# Substitutions in a minibinder against a ribosomal subunit interface protein

The target is the ribosomal subunit interface protein of Saccharophagus degradans.

Target sequence: MIVSIAFRDSAEDAALRYTVAAECMSFARVNDTITRIEVAFRQSDIAPTQIAHCHIAIYLSNQTKVDCSAQHCSEEAAFYLAVEYALNKLFRLQTVKKRTRNGVKSLA

Starting binder sequence: NNETEFTLDFVELIKFILEYAEENDVSAAELKKIIKYAYDLADSARDSDNDPEAIDDVLKLLEKAEKKLEKLENQ

Here is the predicted structure of the unmutated complex.
């Protein structure tokens, strides 16, 4: 698994890097087919408000890609929203993959 | 000039997390979780073609993290 963390038009923050790194470890425990995670932060240039953007891309060993984006007033808040979206997508894909792999879905 | 990028493989990711936890305040519960995850990942990395010096660095950091956890639990 490779993790890429990019700060685009924003200052790097060691605490934020740690938060992202720790969450990426948690992704690996949820789904062992993850090969790469890309996290990118960007500040929006919308005056007079400052809006942080976070984009998460997750690459799976079956070449499936999950993309999520979120916005918030801070980079950390935008990241946690994007994580929530990414986890929901991963769980849905993992459920579909198990059904396809086993040929079994809920029999009801 | 505000564009920076960090690319970490699995071993570098674990090393960064453990170094941060050594230098900063983390709860005993978070540290315990990190230690467990790091051991599981280091065992997987040992079975692959990873740099043995990097794995040794991780194991040394894990020992320090375990000592810190013991101190936190004895407070």
């Amino acid at each position: 698994m490779i993790v890429s963390i990019a700060f685009r038009d924003s200052a790097e923050d060691a605490a934020l890097r740690y938060t992202v790194a720790a969450e990426c470890m948690s992704f690996a425990r949820v789904n062992d087919t993850i090969t790469r995670i890309e996290v990118a932060f960007r500040q929006s240039d919308i005056a007079p408000t400052q809006i942080a953007h976070c984009h998460i891309a997750i690459y799976l060993s079956n070449q499936t890609k999950v993309d999520c984006s979120a916005q918030h007033c801070s980079e950390e808040a935008a990241f946690y929203l994007a994580v929530e979206y990414a986890l929901n997508k991963l769980f849905r894909l993992q459920t579909v993959k198990k059904r396809t792999r086993n040929g079994v879905k809920s029999l009801a | 000039n505000n564009e920076t990028e960090f690319t970490l493989d699995f071993v570098e990711l674990i090393k960064f997390i453990l170094e941060y936890a050594e230098e900063n305040d983390v709860s005993a519960a978070e540290l315990k979780k990190i230690i467990k995850y790091a051991y599981d990942l280091a065992d997987s990395a040992r079975d692959s073609d990873n740099d043995p010096e990097a794995i040794d660095d991780v194991l040394k950091l894990l020992e320090k993290a375990e000592k810190k956890l013991e101190k936190l639990e004895n407070q």

All structures and binding outcomes described here are computed, not measured.

Mutant 1. D to P at position 9 in the binder is expected to lower affinity for the target. D9 only grazes target M1 and I2, and proline grazes M1 alone, although binder Y37 gains contact with target S26. Proline may distort the strand between binder L8 and F10, which make backbone hydrogen bonds to the target. The starting design remains the parent sequence.

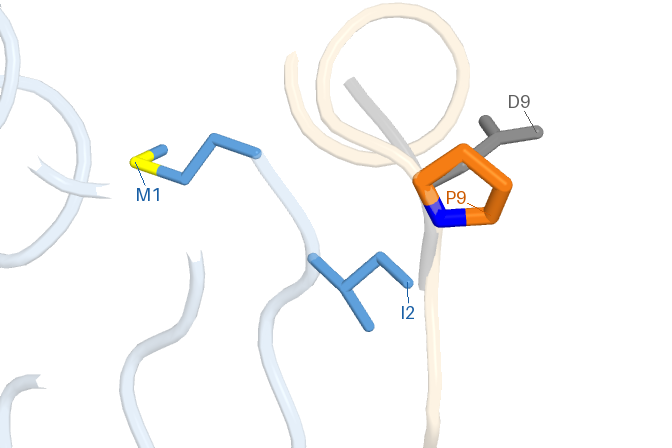
D to P at position 9, with the old side chain in gray, the new one in orange and target M1 and I2 in blue. Each close-up shows one of several predicted models, with close polar atoms joined by dashes; the description keeps to bonds found in a majority of the models.

Mutant 2. For L to T at position 13, the prediction is no real difference. L13, in the first helix, rests against target V3, A21 and C24, whereas threonine meets A21 and M25. Binder T7 gains a hydrogen bond to target S4 and binder I14 reaches target M25, while binder F10 leaves target A28. These gains and losses may cancel. The substitution is not kept.

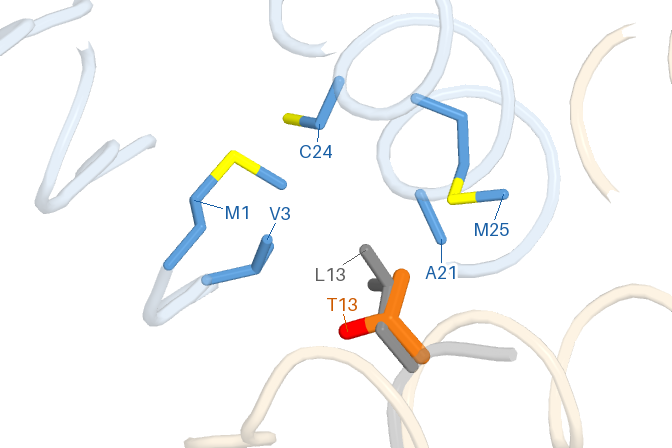
L to T at position 13, with target M1, V3, A21, C24 and M25.

Mutant 3. If I to V at position 17 is introduced, binding is predicted to improve. Valine keeps isoleucine's contacts with target A21 and M25 and adds Y18. Binder Y37 trades target M25 for S26, and target A28 is met by binder L41 instead of F10. The smaller nonpolar side chain may let the binder's helices settle better against the target helix. V17 enters the parent sequence.

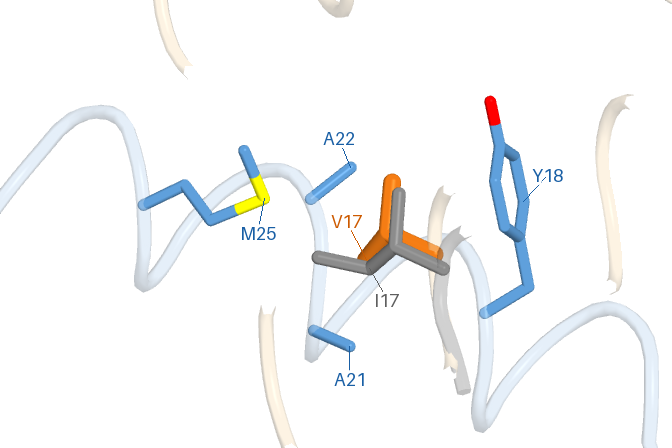
I to V at position 17, with target Y18, A21, A22 and M25.

Mutant 4. With D to N at position 40, the binder is expected to bind less tightly. D40, in the second helix, forms a salt bridge with target R29, which asparagine only brushes. Binder L41 also loses contact with target A28. Since the two side chains are similar in size, the missing negative charge is the likely cause. D40 is retained.

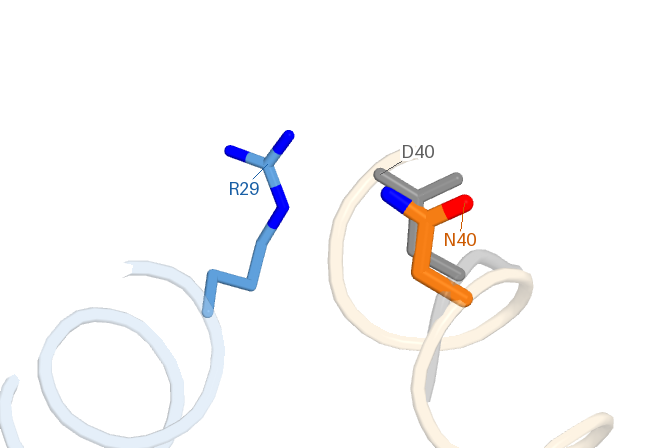
D to N at position 40, with target R29.

Mutant 5. E to D at position 30 is expected to leave affinity intact. E30, in the second helix, hydrogen-bonds to target Y18, while the shorter aspartate scarcely reaches it. This bond seems to contribute little, perhaps because water can replace it. The parent sequence is unchanged.

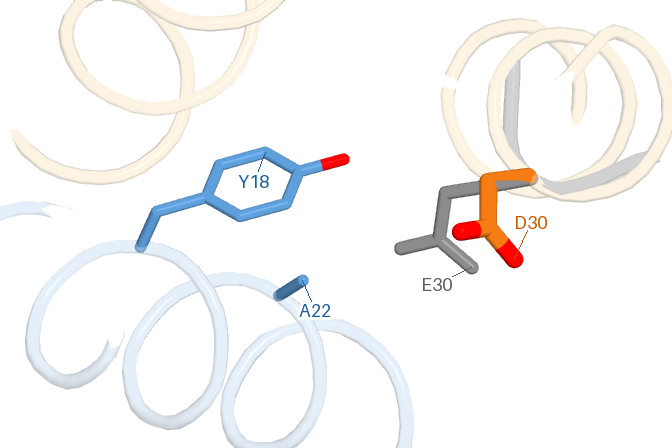
E to D at position 30, with target Y18 and A22.

Mutant 6. For T to S at position 4, the computed outcome is about the same. Either residue sits in the binder's strand and forms a backbone hydrogen bond with target F7. Threonine's extra methyl group appears unnecessary for this main-chain pairing. T4 stays.

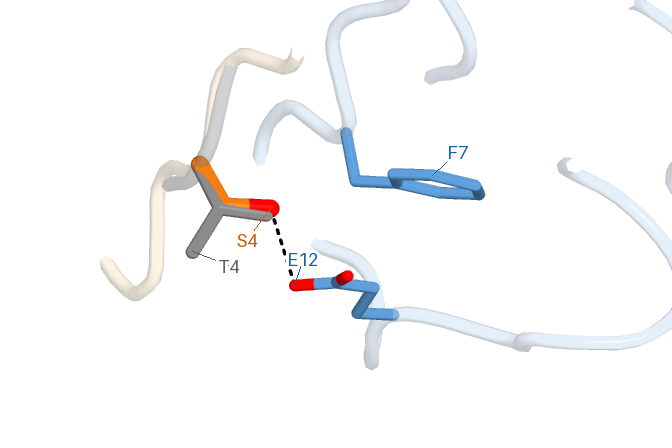
T to S at position 4, with target F7 and E12.

Mutant 7. If L to K at position 41 is introduced, binding is predicted to weaken. L41, in the second helix, lies against target M25, A28 and R29. Lysine keeps only a glancing contact with A28, and binder L13 loses target C24. The cost probably comes from lost nonpolar packing, and possibly from a positive charge near target R29. The mutant is set aside.

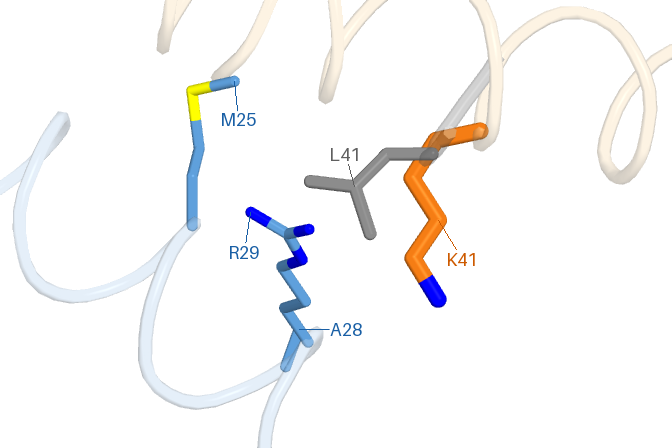
L to K at position 41, with target M25, A28 and R29.

Mutant 8. With D to E at position 9, the binder is expected to bind about as tightly. Both acids make only marginal contact with target M1 and I2. This fits the idea that proline's penalty here arises from the backbone rather than from a lost side-chain contact. The parent sequence keeps D9.

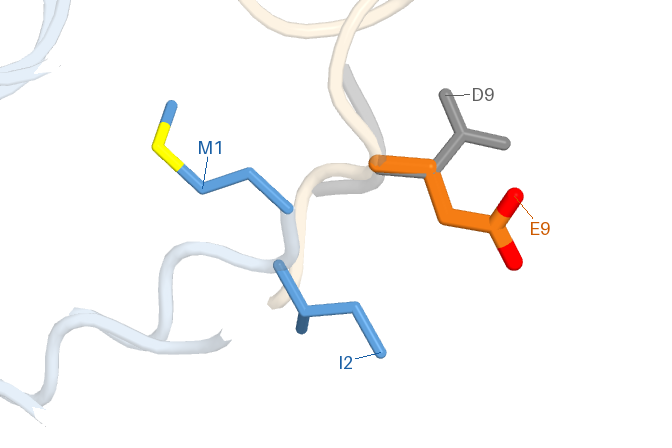
D to E at position 9, with target M1 and I2.

Mutant 9. Y to V at position 20 is expected to lower affinity. Y20, in the first helix, spans target A14, A15 and Y18, while valine reaches only Y18. The small alanines plausibly leave a surface that an aromatic ring can cover and a short branched side chain cannot. Y20 is retained.

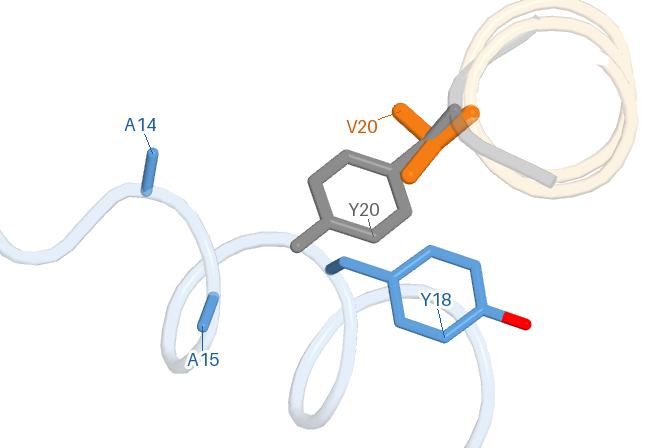
Y to V at position 20, with target A14, A15 and Y18.

Mutant 10. For F to L at position 10, the prediction is better binding. Both residues, in the first helix, form a backbone hydrogen bond with target M1, but leucine lacks phenylalanine's packing against that residue. No new contact appears, so the contacts do not explain the gain. L10 joins V17 in the parent sequence.

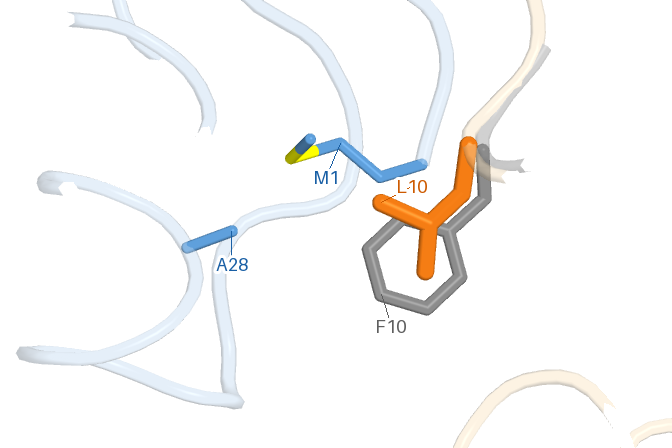
F to L at position 10, with target M1 and A28.

Mutant 11. If K to R at position 33 is introduced, binding is predicted to stay about the same. Neither side chain makes lasting contact with the target from this site in the second helix, and the positive charge is conserved, so the interface is presumably undisturbed. K33 stays.

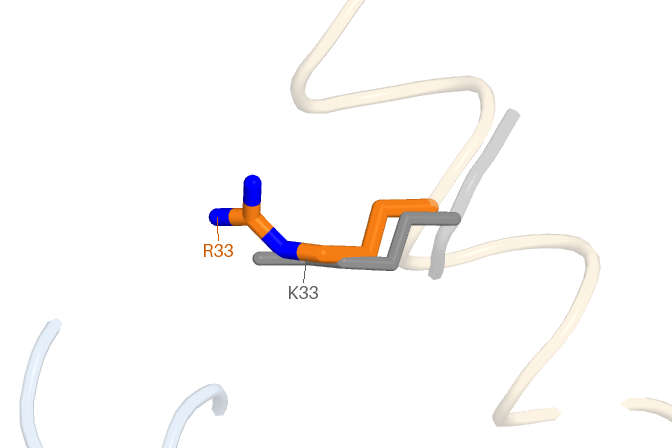
K to R at position 33, with no target residue near enough to be drawn.

Mutant 12. With I to T at position 14, the binder is expected to bind less tightly. I14, in the first helix, only skims target M25, whereas threonine sits against it. Binder L10, V26 and Y37 gain contact with target A28, Y18 and M25, respectively, and binder L41 loses target A28. These changes, mostly gains, do not readily explain the result. A polar side chain may disturb the packing between the binder's own helices. I14 is retained.

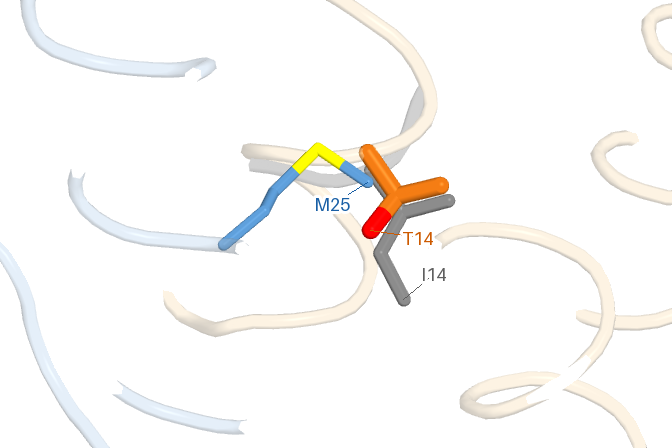
I to T at position 14, with target M25.

Mutant 13. F to Y at position 16 is expected to leave affinity intact. F16, in the first helix, lies across target R17, Y18 and A21. Tyrosine still meets R17 and A21 and adds a hydrogen bond to R17, but it gives up Y18, and binder F6 loses its packing against target F7. The new bond may simply offset these losses. The substitution is not kept.

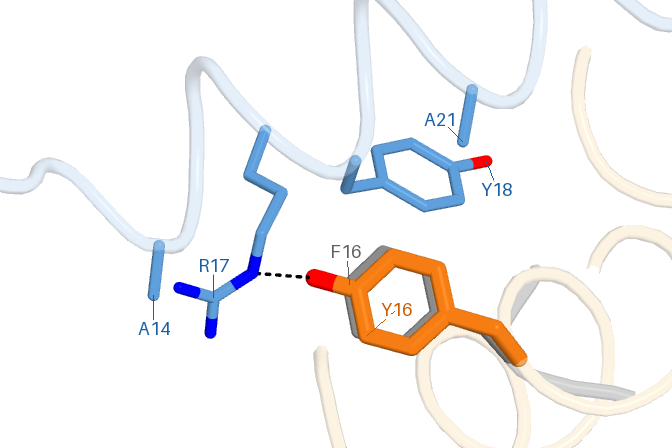
F to Y at position 16, with target A14, R17, Y18 and A21.

Mutant 14. For A to S at position 38, the prediction is no real difference. Either small residue, in the second helix, makes only faint contact with target M25. There appears to be room for a hydroxyl group but no benefit from it. The parent sequence is unchanged.

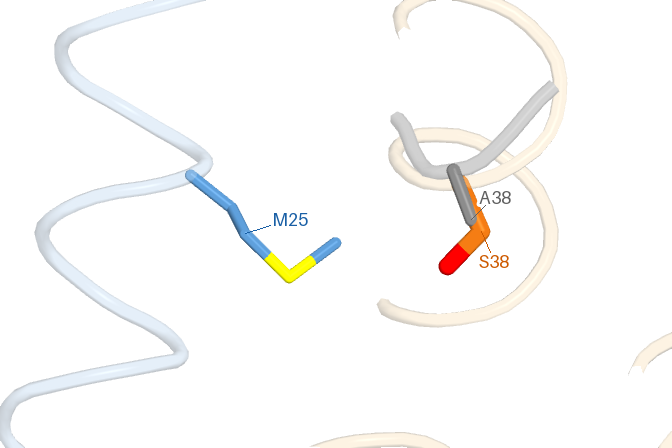
A to S at position 38, with target M25.

Mutant 15. If L to R at position 13 is introduced, binding is predicted to weaken greatly. In the parent sequence, L13 contacts V3 on the target strand and A21, C24 and M25 on the target helix. The mutant cannot be placed reliably on the target, so its contacts are unknown. This nonpolar site tolerates a small neutral threonine but probably cannot bury a long charged side chain. L13 is retained.

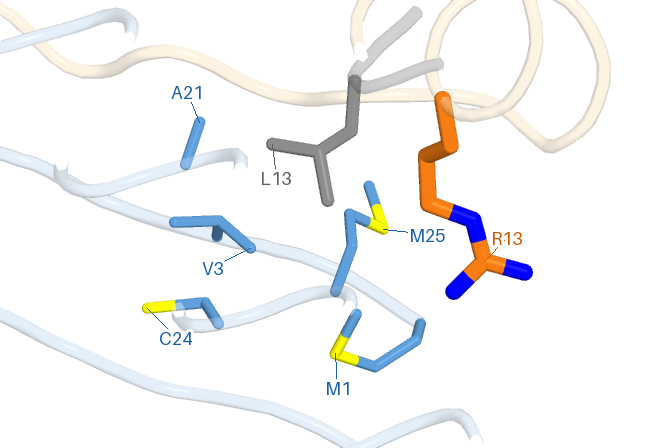
L to R at position 13, with target M1, V3, A21, C24 and M25.

Mutant 16. With D to E at position 9, now beside binder L10, the binder is expected to bind about as tightly. Both acids again only graze target M1 and I2, suggesting that the new neighbor does not make side-chain length matter here. D9 stays.

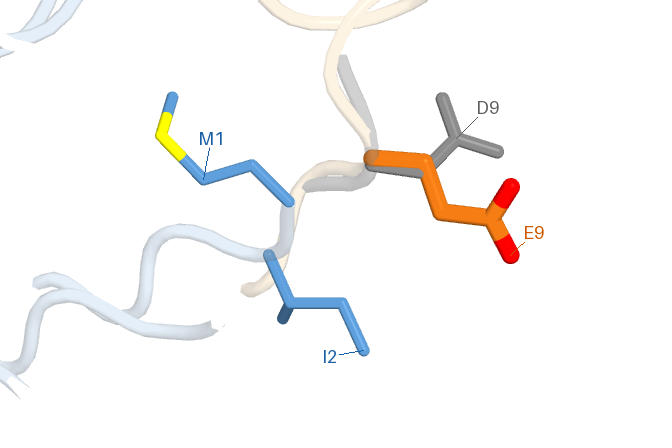
D to E at position 9, with target M1 and I2.

The best design carries I to V at position 17 and F to L at position 10, and is predicted to bind far better than the starting design, with a confidently modelled interface.

Final binder sequence: NNETEFTLDLVELIKFVLEYAEENDVSAAELKKIIKYAYDLADSARDSDNDPEAIDDVLKLLEKAEKKLEKLENQ

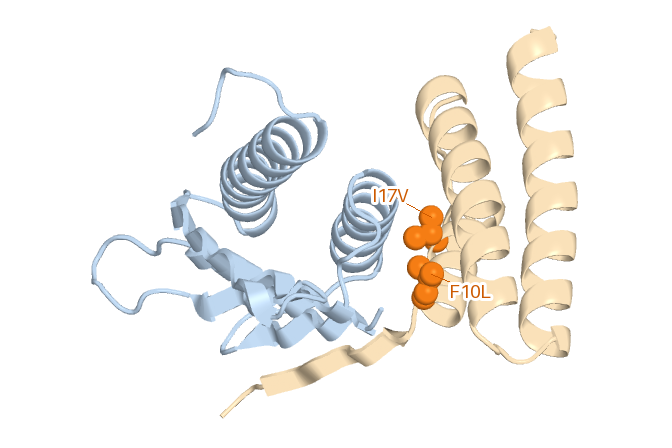
The final complex, with the target in pale blue, the binder in pale orange and the substituted binder residues L10 and V17 as orange spheres.

The predictions favor a binder that pairs with the target's strand and covers the adjacent helix. Binder positions 2, 4, 6, 8 and 10 make backbone hydrogen bonds with target D9, F7, I5, V3 and M1, respectively. Along this stretch, leucine is preferred to phenylalanine at position 10, and conservative substitutions at 4 and 9 are tolerated. Against the helix, the favored binder has an uncharged residue such as leucine at 13, an aromatic ring at 16, valine rather than isoleucine at 17, a large ring at 20 and a nonpolar residue at 41, with an acid at 40 to pair with target R29. Conservative substitutions at binder positions 30, 33 and 38 make little predicted difference. The predictions argue against proline at 9, threonine at 14, shortening the side chain at 20, neutralizing 40, and placing a long positive side chain at 41 or, above all, at 13.